Mutational analysis of a minibinder against an Oleispira DUF4258 protein

The target was a DUF4258 domain-containing protein from Oleispira, with the sequence: MILLSATRYRLLFLLISVSVSFIAENIQAECRDFDAISAANQKAASFFKKAEVFHPAVIQKIHHPTRKKEVASYIKTGSKRYSIFTLVDHNCKVEFRKRTRQGD

The starting design was an 81-residue minibinder: QFPSLSENDRNAVLNLMEDYEETRMSAIKQGKSGEEVRAALRESGLDNLNYMIEILKSAIKNGASPEDIKKVIKIFIIILQ

Every reported effect rests on a computed assessment of a predicted structure, not on measurement.

The first variant, Asp19Val/Asp47Met, was predicted to reduce binding. In the binder's first helix, Asp19 had hydrogen-bonded to the target's Tyr82 and formed a salt bridge with its Arg101, while Asp47, in the second helix, made only marginal contact. The variant could not be placed reliably. Valine can form neither polar bond, a plausible cause, although the two mutations were not separated.

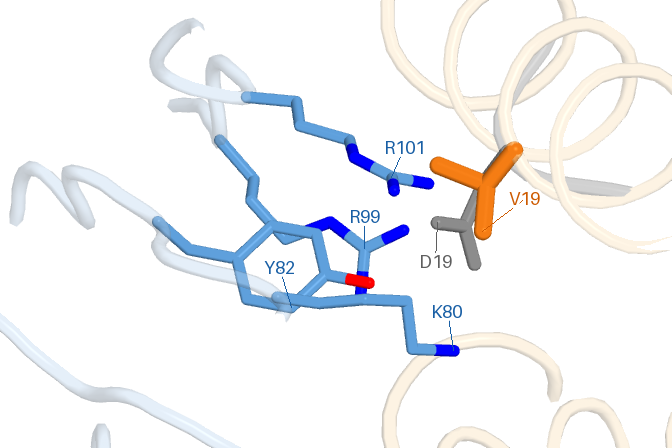
Asp19Val near target Lys80, Tyr82, Arg99 and Arg101, with the old side chain gray, the new one orange and target residues blue. The close-ups each come from a single predicted structure, whose polar contacts are dashed; the description keeps to bonds found in a majority of the models.

After Ala12Gly/Ser26Lys/Asn48Gln, the binder showed a large gain in predicted affinity over the starting design, and it became the incumbent. Position 12 made no steady contact before or after, and Lys26 only brushed the target's Ser79. Gln48, one methylene longer than asparagine, kept the hydrogen bond to target Arg99 and also packed against Phe48. Elsewhere, binder Asn8 and Asp19 gained packing on target Lys98 and Lys80, and Asp47 formed a backbone hydrogen bond with target Lys49. Gln48 offered the most direct explanation, but was not tested alone.

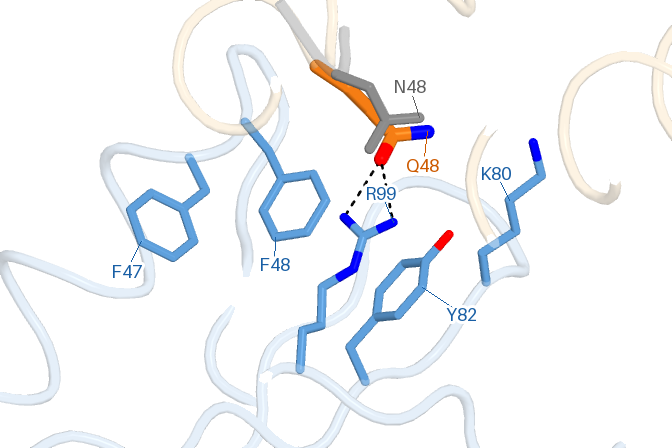
Asn48Gln with target Phe47, Phe48, Lys80, Tyr82 and Arg99.

The Glu22Asp/Lys26Glu/Asn50Gln variant's predicted affinity decreased. Asp22 preserved the salt bridge to target Arg101, while Glu26 lost the faint contact with Ser79. Binder Asn50 had hydrogen-bonded to the backbone of target Ser46 and packed on Phe47; glutamine touched both but lost the bond, suggesting that it was too long for that geometry.

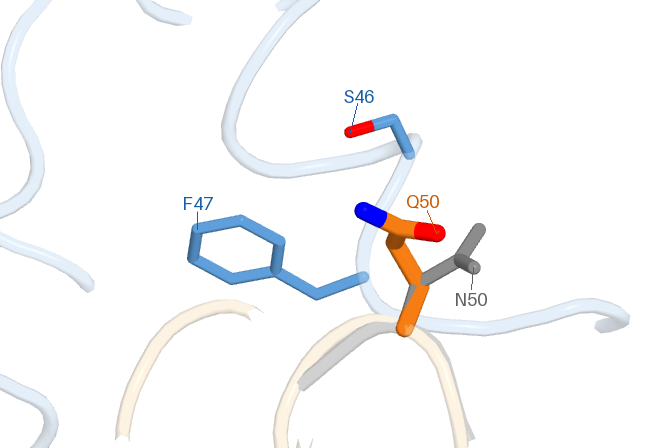
Asn50Gln with target Ser46 and Phe47.

In comparison to the incumbent, the binder carrying Glu22Arg/Gln48Met/Glu54Gln showed a large loss of predicted affinity. No dependable complex emerged. Arg22 put a positive charge where glutamate had paired with target Arg101, Met48 lacked the amide that bonded to Arg99, and Gln54 neutralized the partner of target Lys43. Any of these could have contributed.

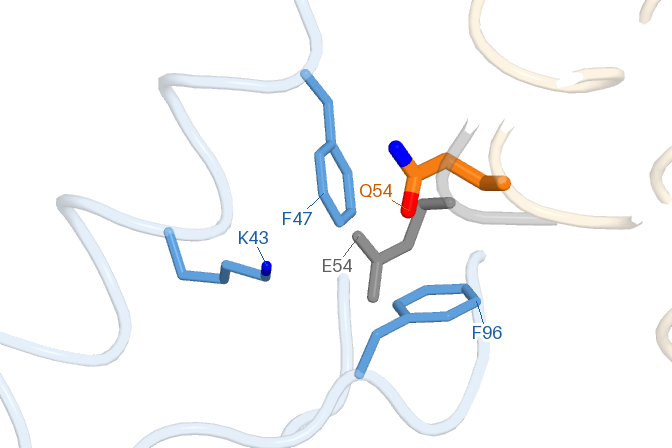
Glu54Gln with target Lys43, Phe47 and Phe96.

For Asp19Trp/Glu22Arg/Asp47Glu, the prediction was greatly reduced binding. The binding mode was left uncertain. The first two mutations removed acids that paired with target Arg101 and, in the case of Asp19, Arg99. Binder Asp47 had hydrogen-bonded to target Thr77 and the backbone of Lys49 and Lys50, an arrangement that a longer acid might not fit.

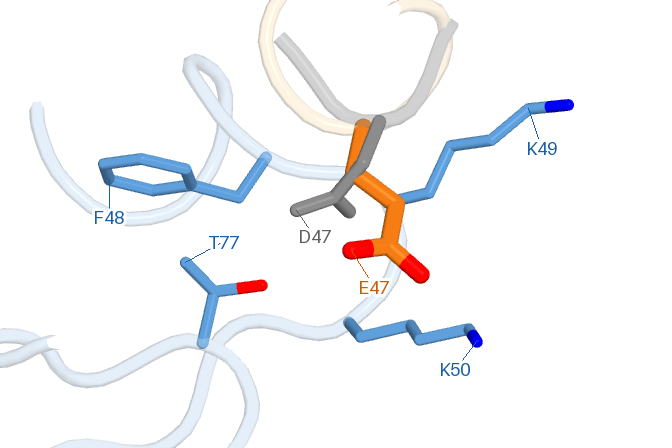
Asp47Glu with target Phe48, Lys49, Lys50 and Thr77.

After Asn50Phe, the binder's predicted affinity fell far below the incumbent's. This single mutation sufficed to leave it without a credible placement. Although the target's Phe47 lay alongside, a phenyl ring cannot replace the hydrogen bond to the Ser46 backbone, and its bulk may have crowded that helix.

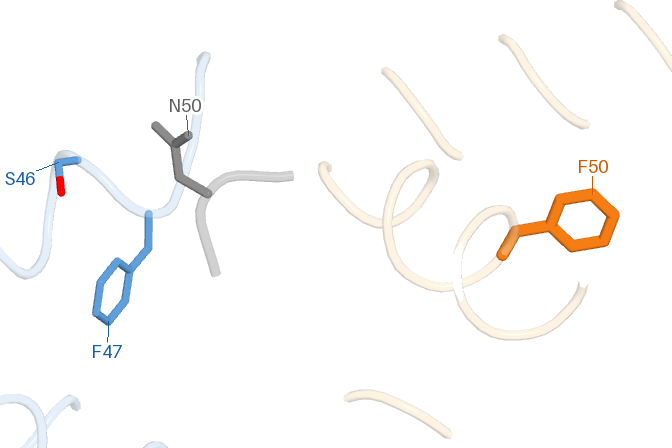
Asn50Phe with target Ser46 and Phe47.

The Asn62Lys variant's predicted affinity increased, making it the incumbent. Asn62, late in the binder's second helix, had no steady partner, and lysine only grazed the target's Arg97. These contacts did not explain the gain.

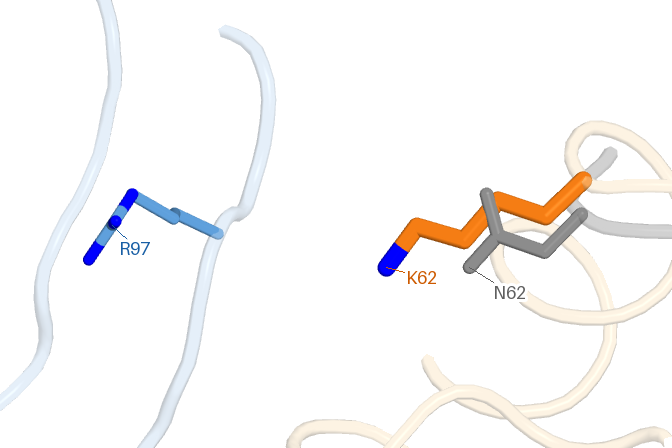
Asn62Lys with target Arg97.

Relative to the incumbent, the binder carrying Ser44Tyr showed a large loss of predicted affinity. Serine had hydrogen-bonded to target Lys80, whereas tyrosine made no lasting contact. Binder Asn15 and Glu18 engaged target Arg101, but the Asp19–Arg99 and Glu22–Arg101 salt bridges disappeared. The large ring apparently disturbed the charged network beyond its own site.

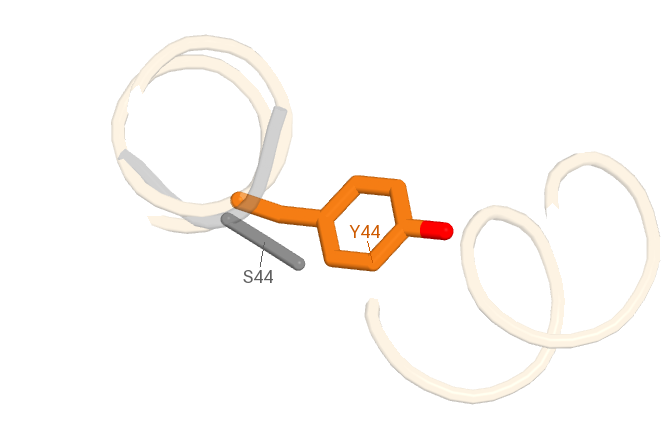
Ser44Tyr, with the earlier binder overlaid on the variant's pose and no target residue near enough to draw.

Glu22Tyr/Gln48Met was predicted to weaken binding severely. The model found no convincing complex. Tyrosine removed the charge facing target Arg101, and methionine, though able to pack on a ring such as Phe48, could not reproduce the amide's hydrogen bond to Arg99. Their separate costs remained unknown.

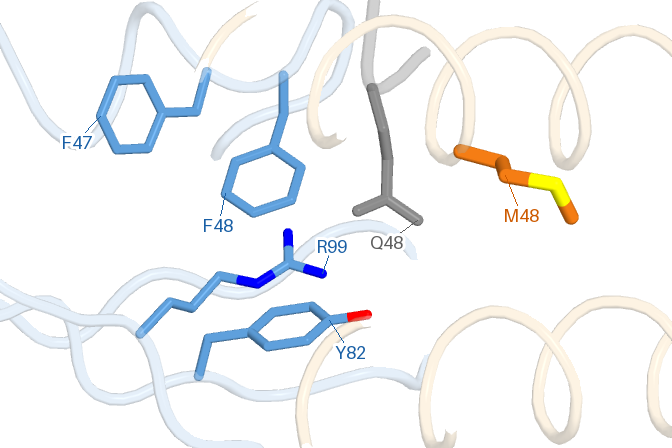
Gln48Met with target Phe47, Phe48, Tyr82 and Arg99.

After Glu22Asp/Gln48Asn/Asn50Asp, the binder showed a steep drop in predicted affinity from the incumbent. Its position on the target was unresolved. Asp22 and Asn48 had each kept their polar bonds in earlier designs, which cast suspicion on Asp50: a carboxylate cannot donate a hydrogen bond to a backbone carbonyl, as asparagine probably did at target Ser46. Shortening residue 48 may also have cost its packing on target Phe48.

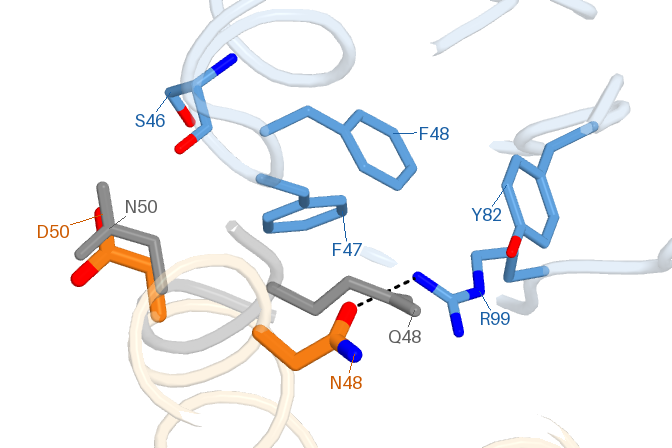
Gln48Asn/Asn50Asp with target Ser46, Phe47, Phe48, Tyr82 and Arg99.

The Thr23Asn/Glu54Ile variant's predicted affinity decreased sharply. Binder Thr23 had hydrogen-bonded to target Lys80, and Glu54 had paired with Lys43 while packing on Phe47 and Phe96. Isoleucine could not supply that charge, but with no trustworthy pose the fate of either site was unclear.

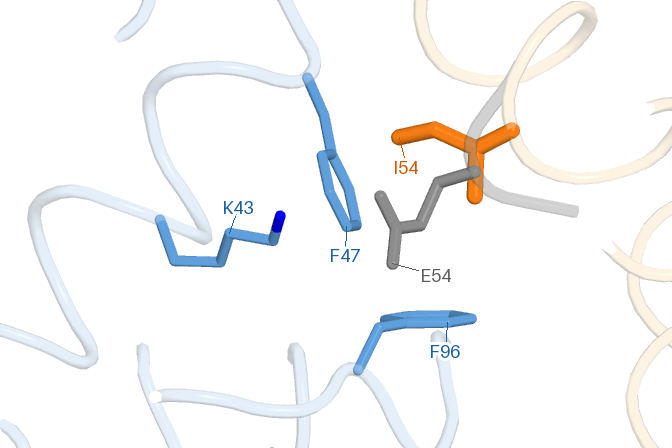
Glu54Ile with target Lys43, Phe47 and Phe96.

Compared with the incumbent, the binder carrying Glu54Leu showed a large loss of predicted affinity. Leucine still packed on the target's Phe47 and Phe96, but the Lys43 salt bridge was gone, as were binder Asn50's packing on Phe47 and a bridge from binder Lys61 to target Glu95. Hydrophobic contact alone therefore seemed insufficient at position 54.

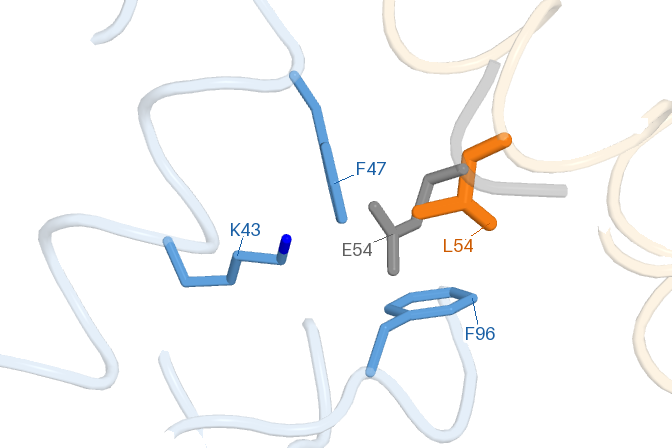
Glu54Leu with target Lys43, Phe47 and Phe96.

For Arg24Tyr/Glu54Asp, the prediction was much weaker binding. Neither residue at binder position 24 contacted the target steadily. Asp54 retained the interactions with target Lys43 and Phe47 but no longer reached Phe96, and the Lys61–Glu95 bridge was lost. These changes did not clearly account for so large an effect, and an indirect cost of Tyr24 remained possible.

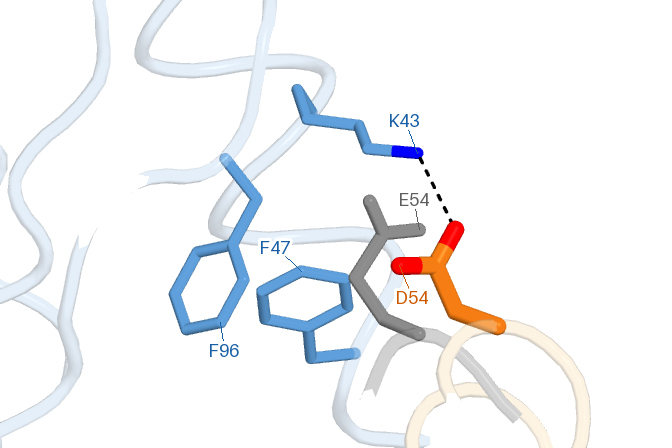
Glu54Asp with target Lys43, Phe47 and Phe96.

After Asn8Lys, the binder's predicted affinity was lower than the incumbent's. Near the start of the first helix, residue 8 exchanged packing on target Lys98 for packing on Arg97 and a hydrogen bond to the Phe96 backbone. Binder Asp19 gained packing on Tyr82, while the Lys61–Glu95 bridge broke. An added positive charge beside this basic strand may have outweighed the new contacts.

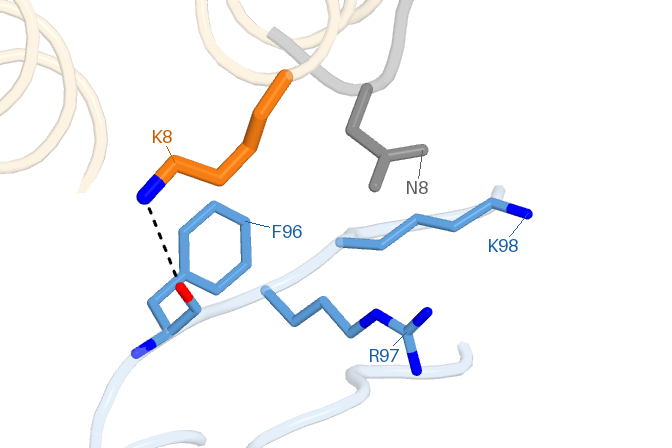
Asn8Lys with target Phe96, Arg97 and Lys98.

The Asn8Gln/Tyr51Glu variant's predicted affinity decreased greatly. Binder Tyr51 had packed against target Phe47, Phe96 and Arg99, whereas glutamate scarcely reached Lys49. The binder adopted a different pose, with Gln8 now against target Ser46 and Phe47. Loss of an aromatic anchor was the likelier cause, though it was not isolated.

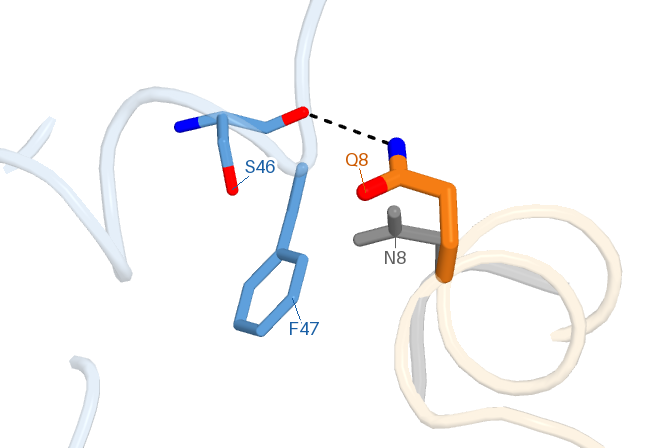
Asn8Gln with target Ser46 and Phe47, the earlier binder overlaid on the variant's pose.

In comparison to the incumbent, the binder carrying Thr23Asp/Glu54Asp showed a gain in predicted affinity, and it was carried forward. Asp23 replaced a hydrogen bond to target Lys80 with salt bridges to both Lys80 and Arg101, while Asp54 again kept Lys43 and Phe47 without Phe96. The pose shifted: binder Asp19 also paired with Lys80, Asn15 bonded to the Arg99 backbone, and Asn8 moved from Lys98 to Arg97. The Lys61–Glu95 bridge was lost here too, so it appeared dispensable. Because Glu54Asp had also featured in a much poorer variant, the extra acid facing the target's basic cluster was the more plausible source of the gain.

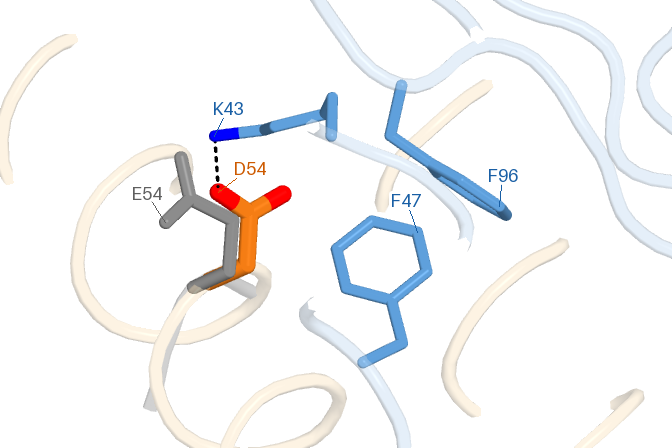
Glu54Asp with target Lys43, Phe47 and Phe96, the earlier binder overlaid on the variant's pose.

Gln48Ala/Ile60Glu was predicted to reduce binding drastically. The complex could not be modelled with confidence. Alanine removed the side chain that contacted target Phe48 and Arg99. Binder Ile60 had no steady target contact, but a charge there might have disturbed the binder's own packing.

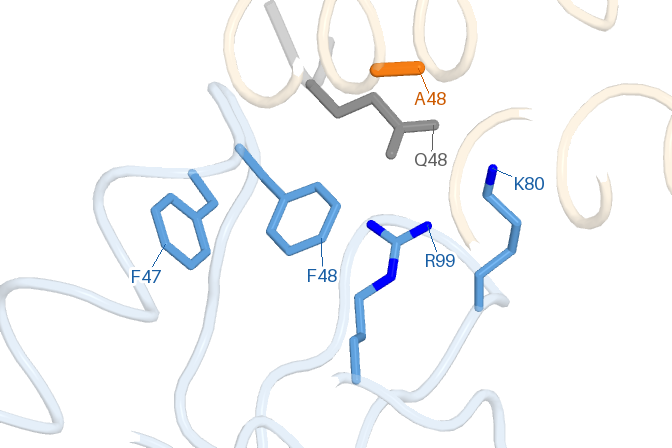
Gln48Ala with target Phe47, Phe48, Lys80 and Arg99.

The best design overall carried Ala12Gly/Thr23Asp/Ser26Lys/Asn48Gln/Glu54Asp/Asn62Lys. Its interface was modelled confidently, and its predicted affinity far exceeded that of the start. Its sequence was: QFPSLSENDRNGVLNLMEDYEEDRMKAIKQGKSGEEVRAALRESGLDQLNYMIDILKSAIKKGASPEDIKKVIKIFIIILQ

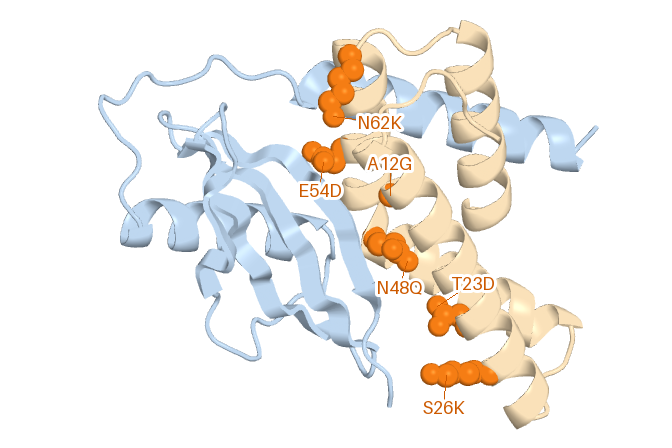
The final complex, with the target pale blue, the binder pale orange and side chains differing from the start as orange spheres.

Against this target, the predictions favored acids at binder positions 19, 22 and 23, facing the target's cluster of Lys80, Arg99 and Arg101. On the second helix, they favored Tyr51 against target Phe47, Phe96 and Arg99, and an acid at 54 to pair with Lys43. Around these lay polar side chains of particular lengths: Ser44 for target Lys80, Asp47 for Thr77 and the Lys49–Lys50 backbone, Gln48 for Phe48 and Arg99, and Asn50 for the Ser46 backbone. Lysine was preferred at the peripheral position 62, where it paired with target Glu95 in the final complex.

The predictions disfavored bulky rings at binder positions 44 and 50, lysine at 8, and a hydrophobic replacement for the acid at 54. On the weaker evidence of combined mutations, they also disfavored removing the acids at 19 and 22, the amide at 48 or the ring at 51. Despite the target's exposed phenylalanines, no variant that traded a polar contact for a hydrophobic side chain improved predicted binding.